The starting design is a 76-residue minibinder that lies against a set of strands and loops on its target, Excinuclease ABC subunit B from Rhodobacterales (possibly just one domain of it). All structures and binding effects here come from computation, and none has been measured at the bench.

Target: MRWLLLILLPAPALAWDHTIGDVCTLWHVTESAEIRLTHDPSGPLYTMTVTRAAGWPDSPWFGMRFDGARGNVISTTRHVRSEDMTGIFVADTGFGNVLDGLQFNDVAYALTEGEFAAFPLEGAAPHVQAFRECAGVPAV

Starting design: MSLEEAFTLLEYFANVDPDDFEELKELAKPFGVIKLYKEDNTIYILFEFEGYVYELIIDKDSIWHDLRMYPAEELQ

Computed backbone of the complex, before any changes:
Amino acid sequence: MRWLLLILLPAPALAWDHTIGDVCTLWHVTESAEIRLTHDPSGPLYTMTVTRAAGWPDSPWFGMRFDGARGNVISTTRHVRSEDMTGIFVADTGFGNVLDGLQFNDVAYALTEGEFAAFPLEGAAPHVQAFRECAGVPAV
Amino acid sequence: MSLEEAFTLLEYFANVDPDDFEELKELAKPFGVIKLYKEDNTIYILFEFEGYVYELIIDKDSIWHDLRMYPAEELQ
């Protein structure tokens, strides 16, 4: 009976995950934020939305910091804040530096003036790799 | 310099037409730029502040701009 009381905490429902399809997705959810990427290989087009429950300010720049073995710092001025102010959206035909940052480091930070969201990268690498290999999987 | 100040500088320089390299030089003057050059569609701005080199990398063909920071003695 004492061994049956080893109630393993459920695996965190907040693990990194991906889907493969005509458009592939990659995402992670924390208690306070979500990061979600799409990859449409037909464009090609990548998107990223970082949603923060506390909201984002109107910021002239949006940045990312990746801390770890292959740390990097990047920014853009061509981001769009959602109308409800919780999401920041970025799109481009290539996301190599974002994907390298997510795959090879320990923590990603999304940043604006005065605000941030942190995403632990434990377990992200195989999902990022699958997301990179998106080829628009045909229906069986 | 703080990360936010570095992002503000990236925003400032990213708004310059990359084909107007003389305007970029004038904008960079007050920041103590030690190297400024263009390679293909990418602009490199290096400046020194408080013992660190800040390398700003502005790629016209990407939405993303890169920031590198390292101690000034590593530039040698």

The binder's first helix covers target W61 and V73, with binder F7 also reaching target G63, S75 and L111. A binder loop sets I63 beside target R78, V90 and D92, and tucks W64 into a largely hydrophobic pocket. In the binder's fourth strand, H65 and L67 pair backbone to backbone with target S75 and V73.

Each round edits the binder and is compared with the parent sequence, the best design so far.

Q: What do F7L, L10H and I63Y do together?

A: Computed binding goes down sharply. In the helix, L7 keeps target W61 and V73 but gives up G63, S75 and L111, while H10 adds a hydrogen bond to target S75. In the loop, Y63 holds its backbone bonds but loses target V90. No single edit can be blamed.

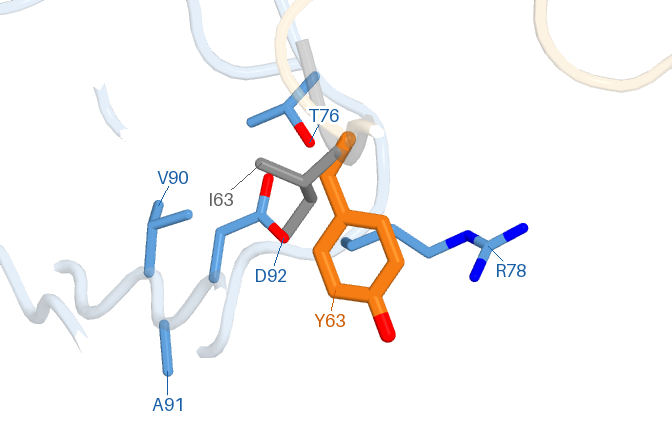
I63Y near target R78, V90 and D92, with the old side chain gray, the new one orange and target residues blue. These views use one predicted model apiece and draw its polar contacts as dashes; only those that persist from model to model count as bonds in the text.

Q: How about L3A, L10A and I63F?

A: Computed binding drops a long way. Binder L3 normally leans on target V73, whereas L10 only grazes target S75. Trimming both and enlarging residue 63 leaves no reliable model of the complex, so the new contacts are unknown.

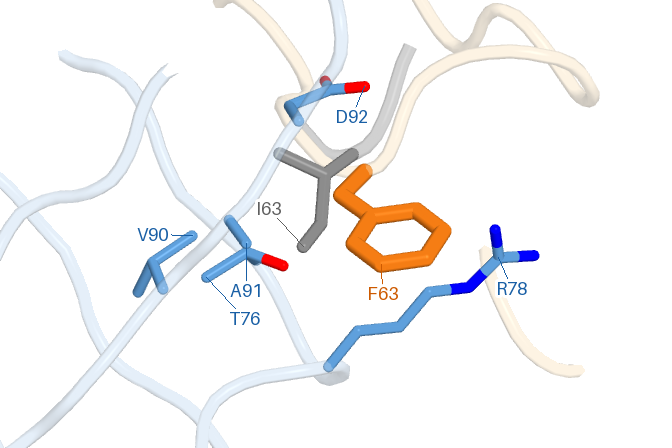
I63F beside target T76, R78, V90 and D92.

Q: What happens with E4F and D61N?

A: There is a large fall in computed binding. Binder E4 touches target W61 and E113 and hydrogen-bonds to the backbone of G114. Phenylalanine, which cannot make that bond, keeps only W61. Binder N61 loses a faint loop contact with target D92, and binder W64 slips off target M64.

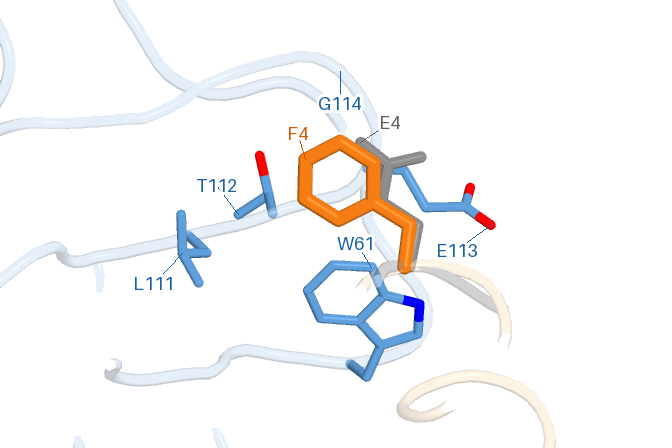
E4F with target W61, E113 and G114.

Q: Where do L3Q, F7Y and L10Y lead?

A: Computed binding goes far down. The complex cannot be modelled with confidence, so any explanation is tentative. All three edits add polar groups to the helix, which may suit the greasy surface around target V73 poorly.

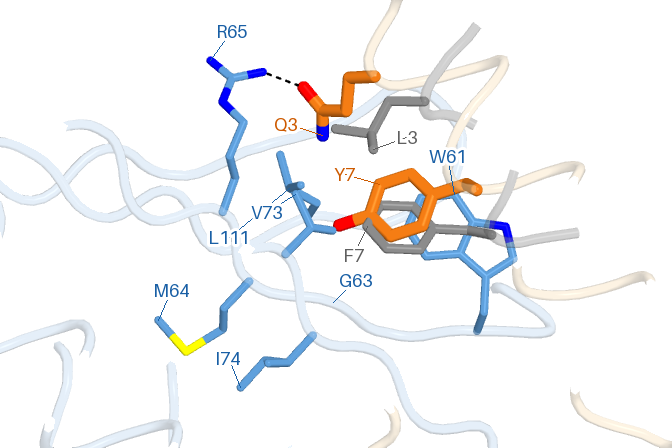
F7Y and L3Q near target W61, V73 and L111.

Q: What does T8N do alone?

A: Computed binding holds about level, and the edit is not kept. Asparagine, another small polar residue, preserves the helix's hydrogen bond to target W61, although binder E4 loses touch with target E113.

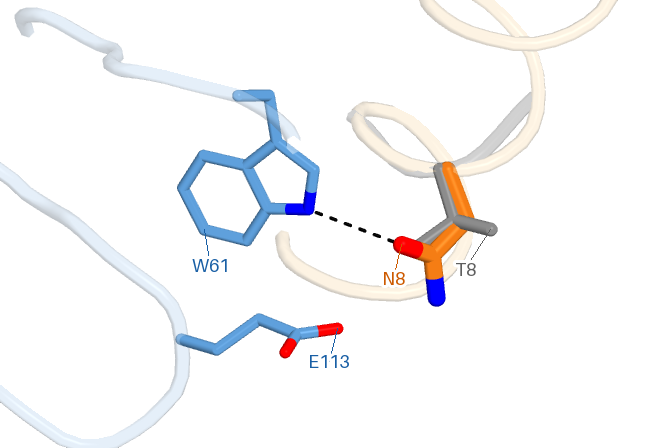
T8N with target W61 and E113.

Q: And E11D, I63L and L67F?

A: Down goes computed binding, by a wide margin. The edits shorten a helix side chain resting on target P60 and T77, move a branch point beside target V90, and put a ring next to target V73. With no dependable structure, the cause stays open.

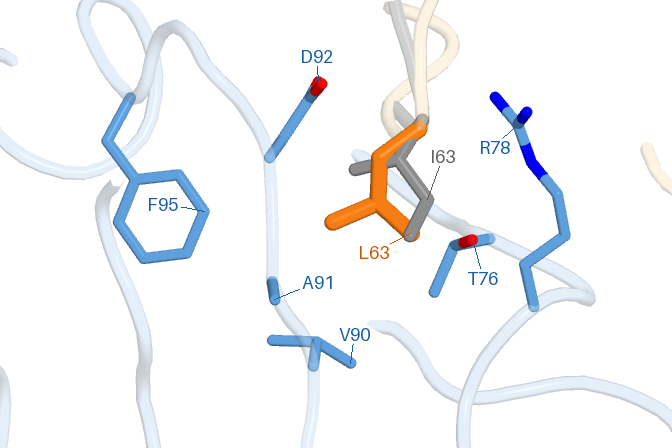
I63L among target R78, V90, D92 and F95.

Q: What is the effect of L67N?

A: This one edit sends computed binding steeply down. Binder L67 both pairs with the backbone of target V73 and lies against its side chain. No trustworthy complex emerges with asparagine, which is polar and less inclined to form strands, so the position probably needs its hydrophobic side chain.

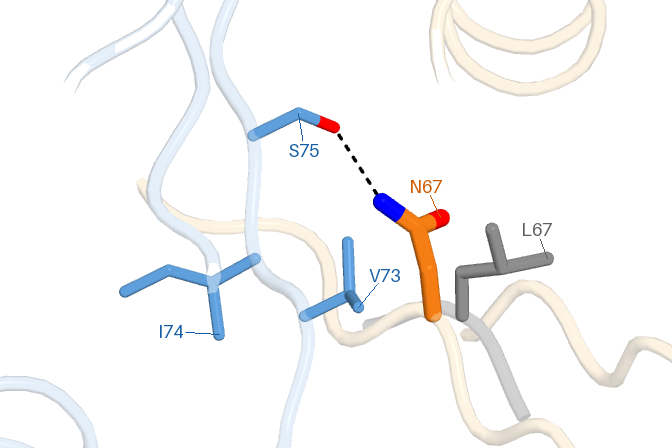
L67N opposite target V73, I74 and S75.

Q: How do F7L, E11R and L67I fare?

A: Computed binding ends up much lower. The set reshapes two side chains touching target V73 and reverses the charge next to target P60 and T77. The binder's placement becomes too uncertain to read contacts from.

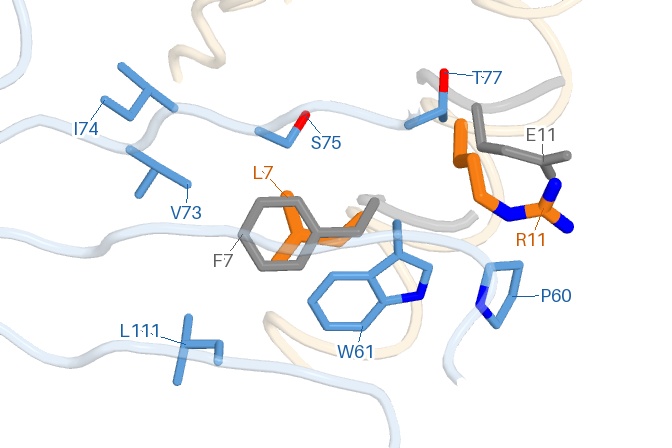
F7L and E11R near target P60, W61, V73 and T77.

Q: What comes of L10A, I63R and R68H?

A: Computed binding falls heavily. Binder R63 gains a hydrogen bond to the backbone of target A91, but loses V90 and brings a positive charge close to target R78, a likely source of repulsion. On the strand, H68 bonds to target N72 while L67 loses its side-chain contact with target V73. Binder A10 still just brushes target S75.

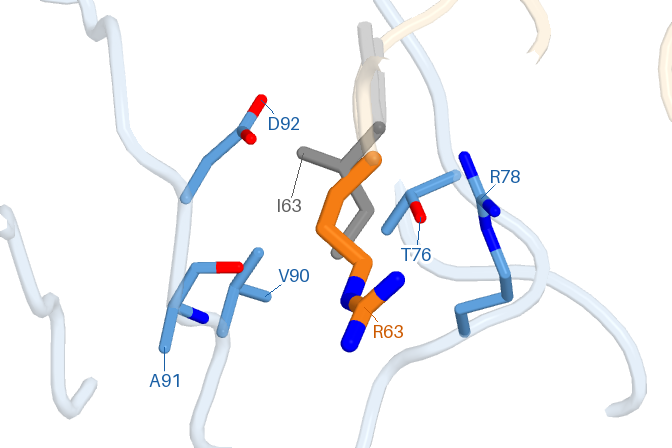
I63R beside target R78, V90, A91 and D92.

Q: What about E4K with D66E?

A: Computed binding goes down. On the strand, E66 turns glancing contacts into a hydrogen bond with target N72 and packing against I74. Binder K4, however, loses its hold on target W61, E113 and G114. Binder L10 settles against target S75, but W64 and L67 lose packing with target M64 and V73, respectively.

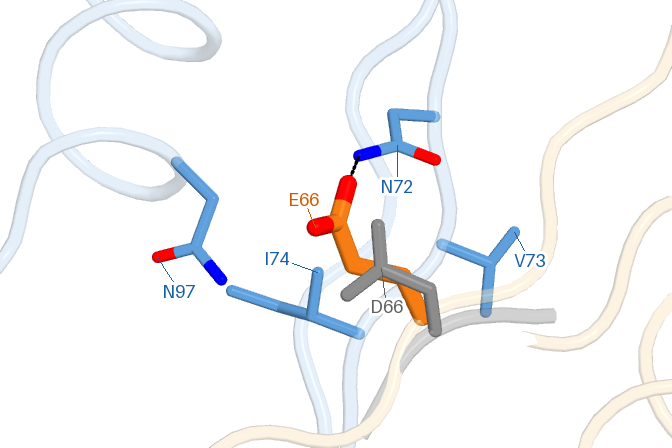
D66E with target N72, V73, I74 and N97.

Q: How does the design respond to E4S and L10Q?

A: With a steep drop in computed binding. Binder S4 hardly reaches target W61 and E113, and the bond to G114 is gone, presumably because serine is too short. Binder Q10 bonds to target S75, which evidently does not rescue the pair.

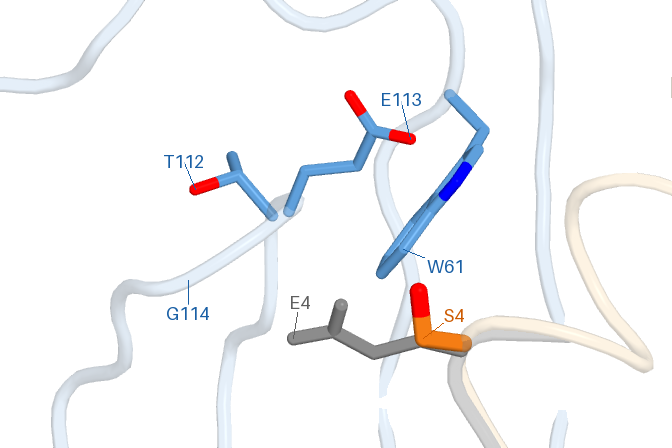
E4S near target W61, E113 and G114.

Q: What does W64F change?

A: Computed binding goes down a great deal. Phenylalanine still meets target M48, F62, I74, S75, T76, V90 and V98, but no longer M64 or F95. Even with a new bond from binder D66 to target N72, the pocket seems to need tryptophan's larger ring system.

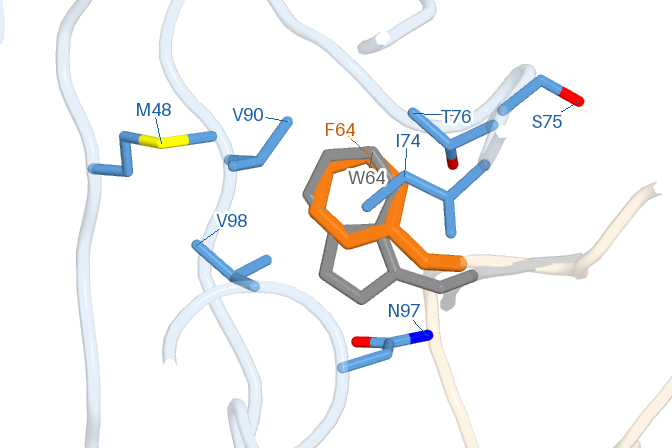
W64F among target M48, I74, T76, V90 and V98.

Q: What follows from E4M, T8D and I63M?

A: Computed binding sinks far below that of the parent sequence, still the starting design. Binder M4 retains only target W61. Binder D8 keeps its bond to that residue but puts a negative charge near target E113, and binder M63 loses target V90. Any of these could contribute.

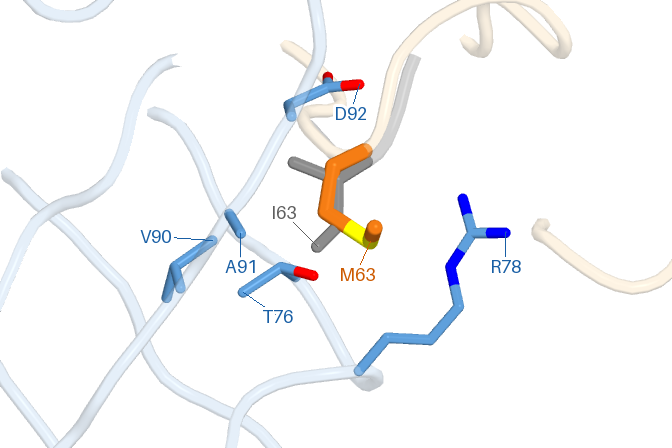
I63M with target T76, R78, V90 and D92.

Q: What do F7L and I63V do as a pair?

A: Computed binding goes up, and both edits enter the parent sequence. Binder V63 keeps the backbone bonds to target T76 and D92 and the packing against R78, V90 and D92. Valine branches near the backbone, like isoleucine, and that shape may preserve the V90 contact that tyrosine, arginine and methionine lose.

Binder L7 again covers only target W61 and V73, while binder E11 leaves target P60 and bonds to S75 and the backbone of T76. Neither edit is tested alone, but F7L is clearly tolerable despite featuring in earlier declines.

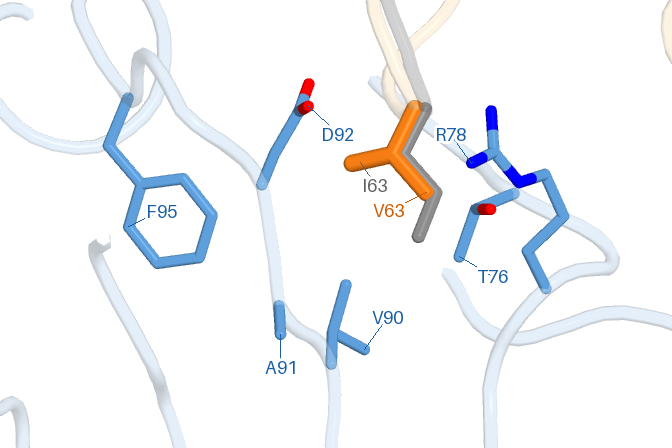
I63V among target T76, R78, V90 and D92.

Q: What does D66Q do?

A: Computed binding rises, so Q66 is carried forward. In the parent sequence, binder D66 now hydrogen-bonds to target N72 and N97. The longer, neutral glutamine gives up N97, keeps the N72 bond and lies against N72 and I74. That added packing may explain the gain. Glutamate made similar contacts, but its effect cannot be separated from that of E4K.

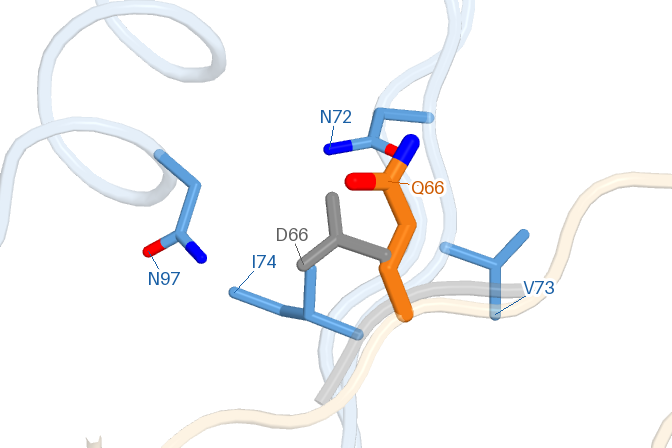
D66Q with target N72, I74 and N97.

Q: What happens with E11A, Y12E and K35R?

A: Up goes computed binding, and all three edits are kept. Binder E11 had bonded to target S75 and T76 and touched T77. The small A11 nestles against target W61 instead, and binder N15 gains a hydrogen bond to target T77. Binder positions 12 and 35 make no lasting target contact before or after. The helix may sit better, but the credit cannot be divided.

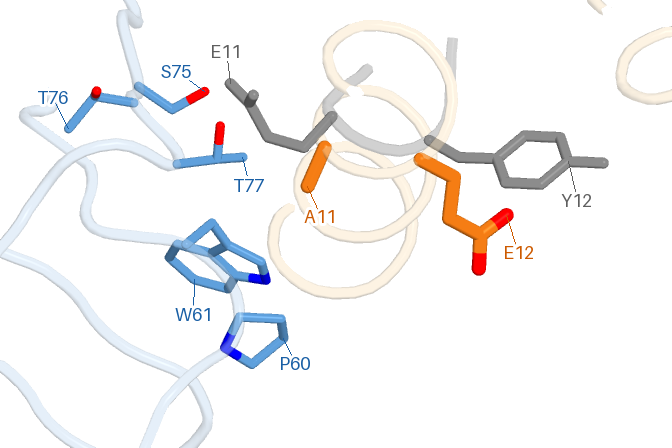
E11A and Y12E with target P60, W61, S75, T76 and T77.

The best design overall carries F7L, E11A, Y12E, K35R, I63V and D66Q. Its computed binding is far above the starting design's, and its interface is predicted with confidence.

Final design: MSLEEALTLLAEFANVDPDDFEELKELAKPFGVIRLYKEDNTIYILFEFEGYVYELIIDKDSVWHQLRMYPAEELQ

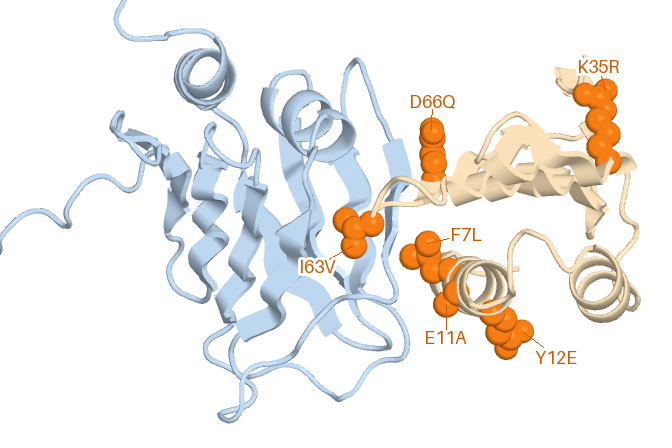
The whole final complex, with the target pale blue, the binder pale orange and side chains that differ from the start as orange spheres.

For this target, the predictions favor a binder with tryptophan at 64 filling the pocket and a compact, branched residue such as valine at 63 against target V90. Along the strand, they favor backbone pairing at 65 and 67, glutamine at 66 beside target N72 and I74, and leucine at 67 against target V73.

On the binder's helix, the favored arrangement covers target V73 and W61 with L3, L7 and A11. Glutamate at 4 reaches the backbone of target G114, threonine or asparagine at 8 bonds to target W61, and N15 bonds to target T77.

The clearest things to avoid are a smaller ring at binder position 64 and asparagine at 67. Combined edits also suggest caution about replacing binder E4, putting long or aromatic side chains at 63, and placing like charges near target R78 or E113.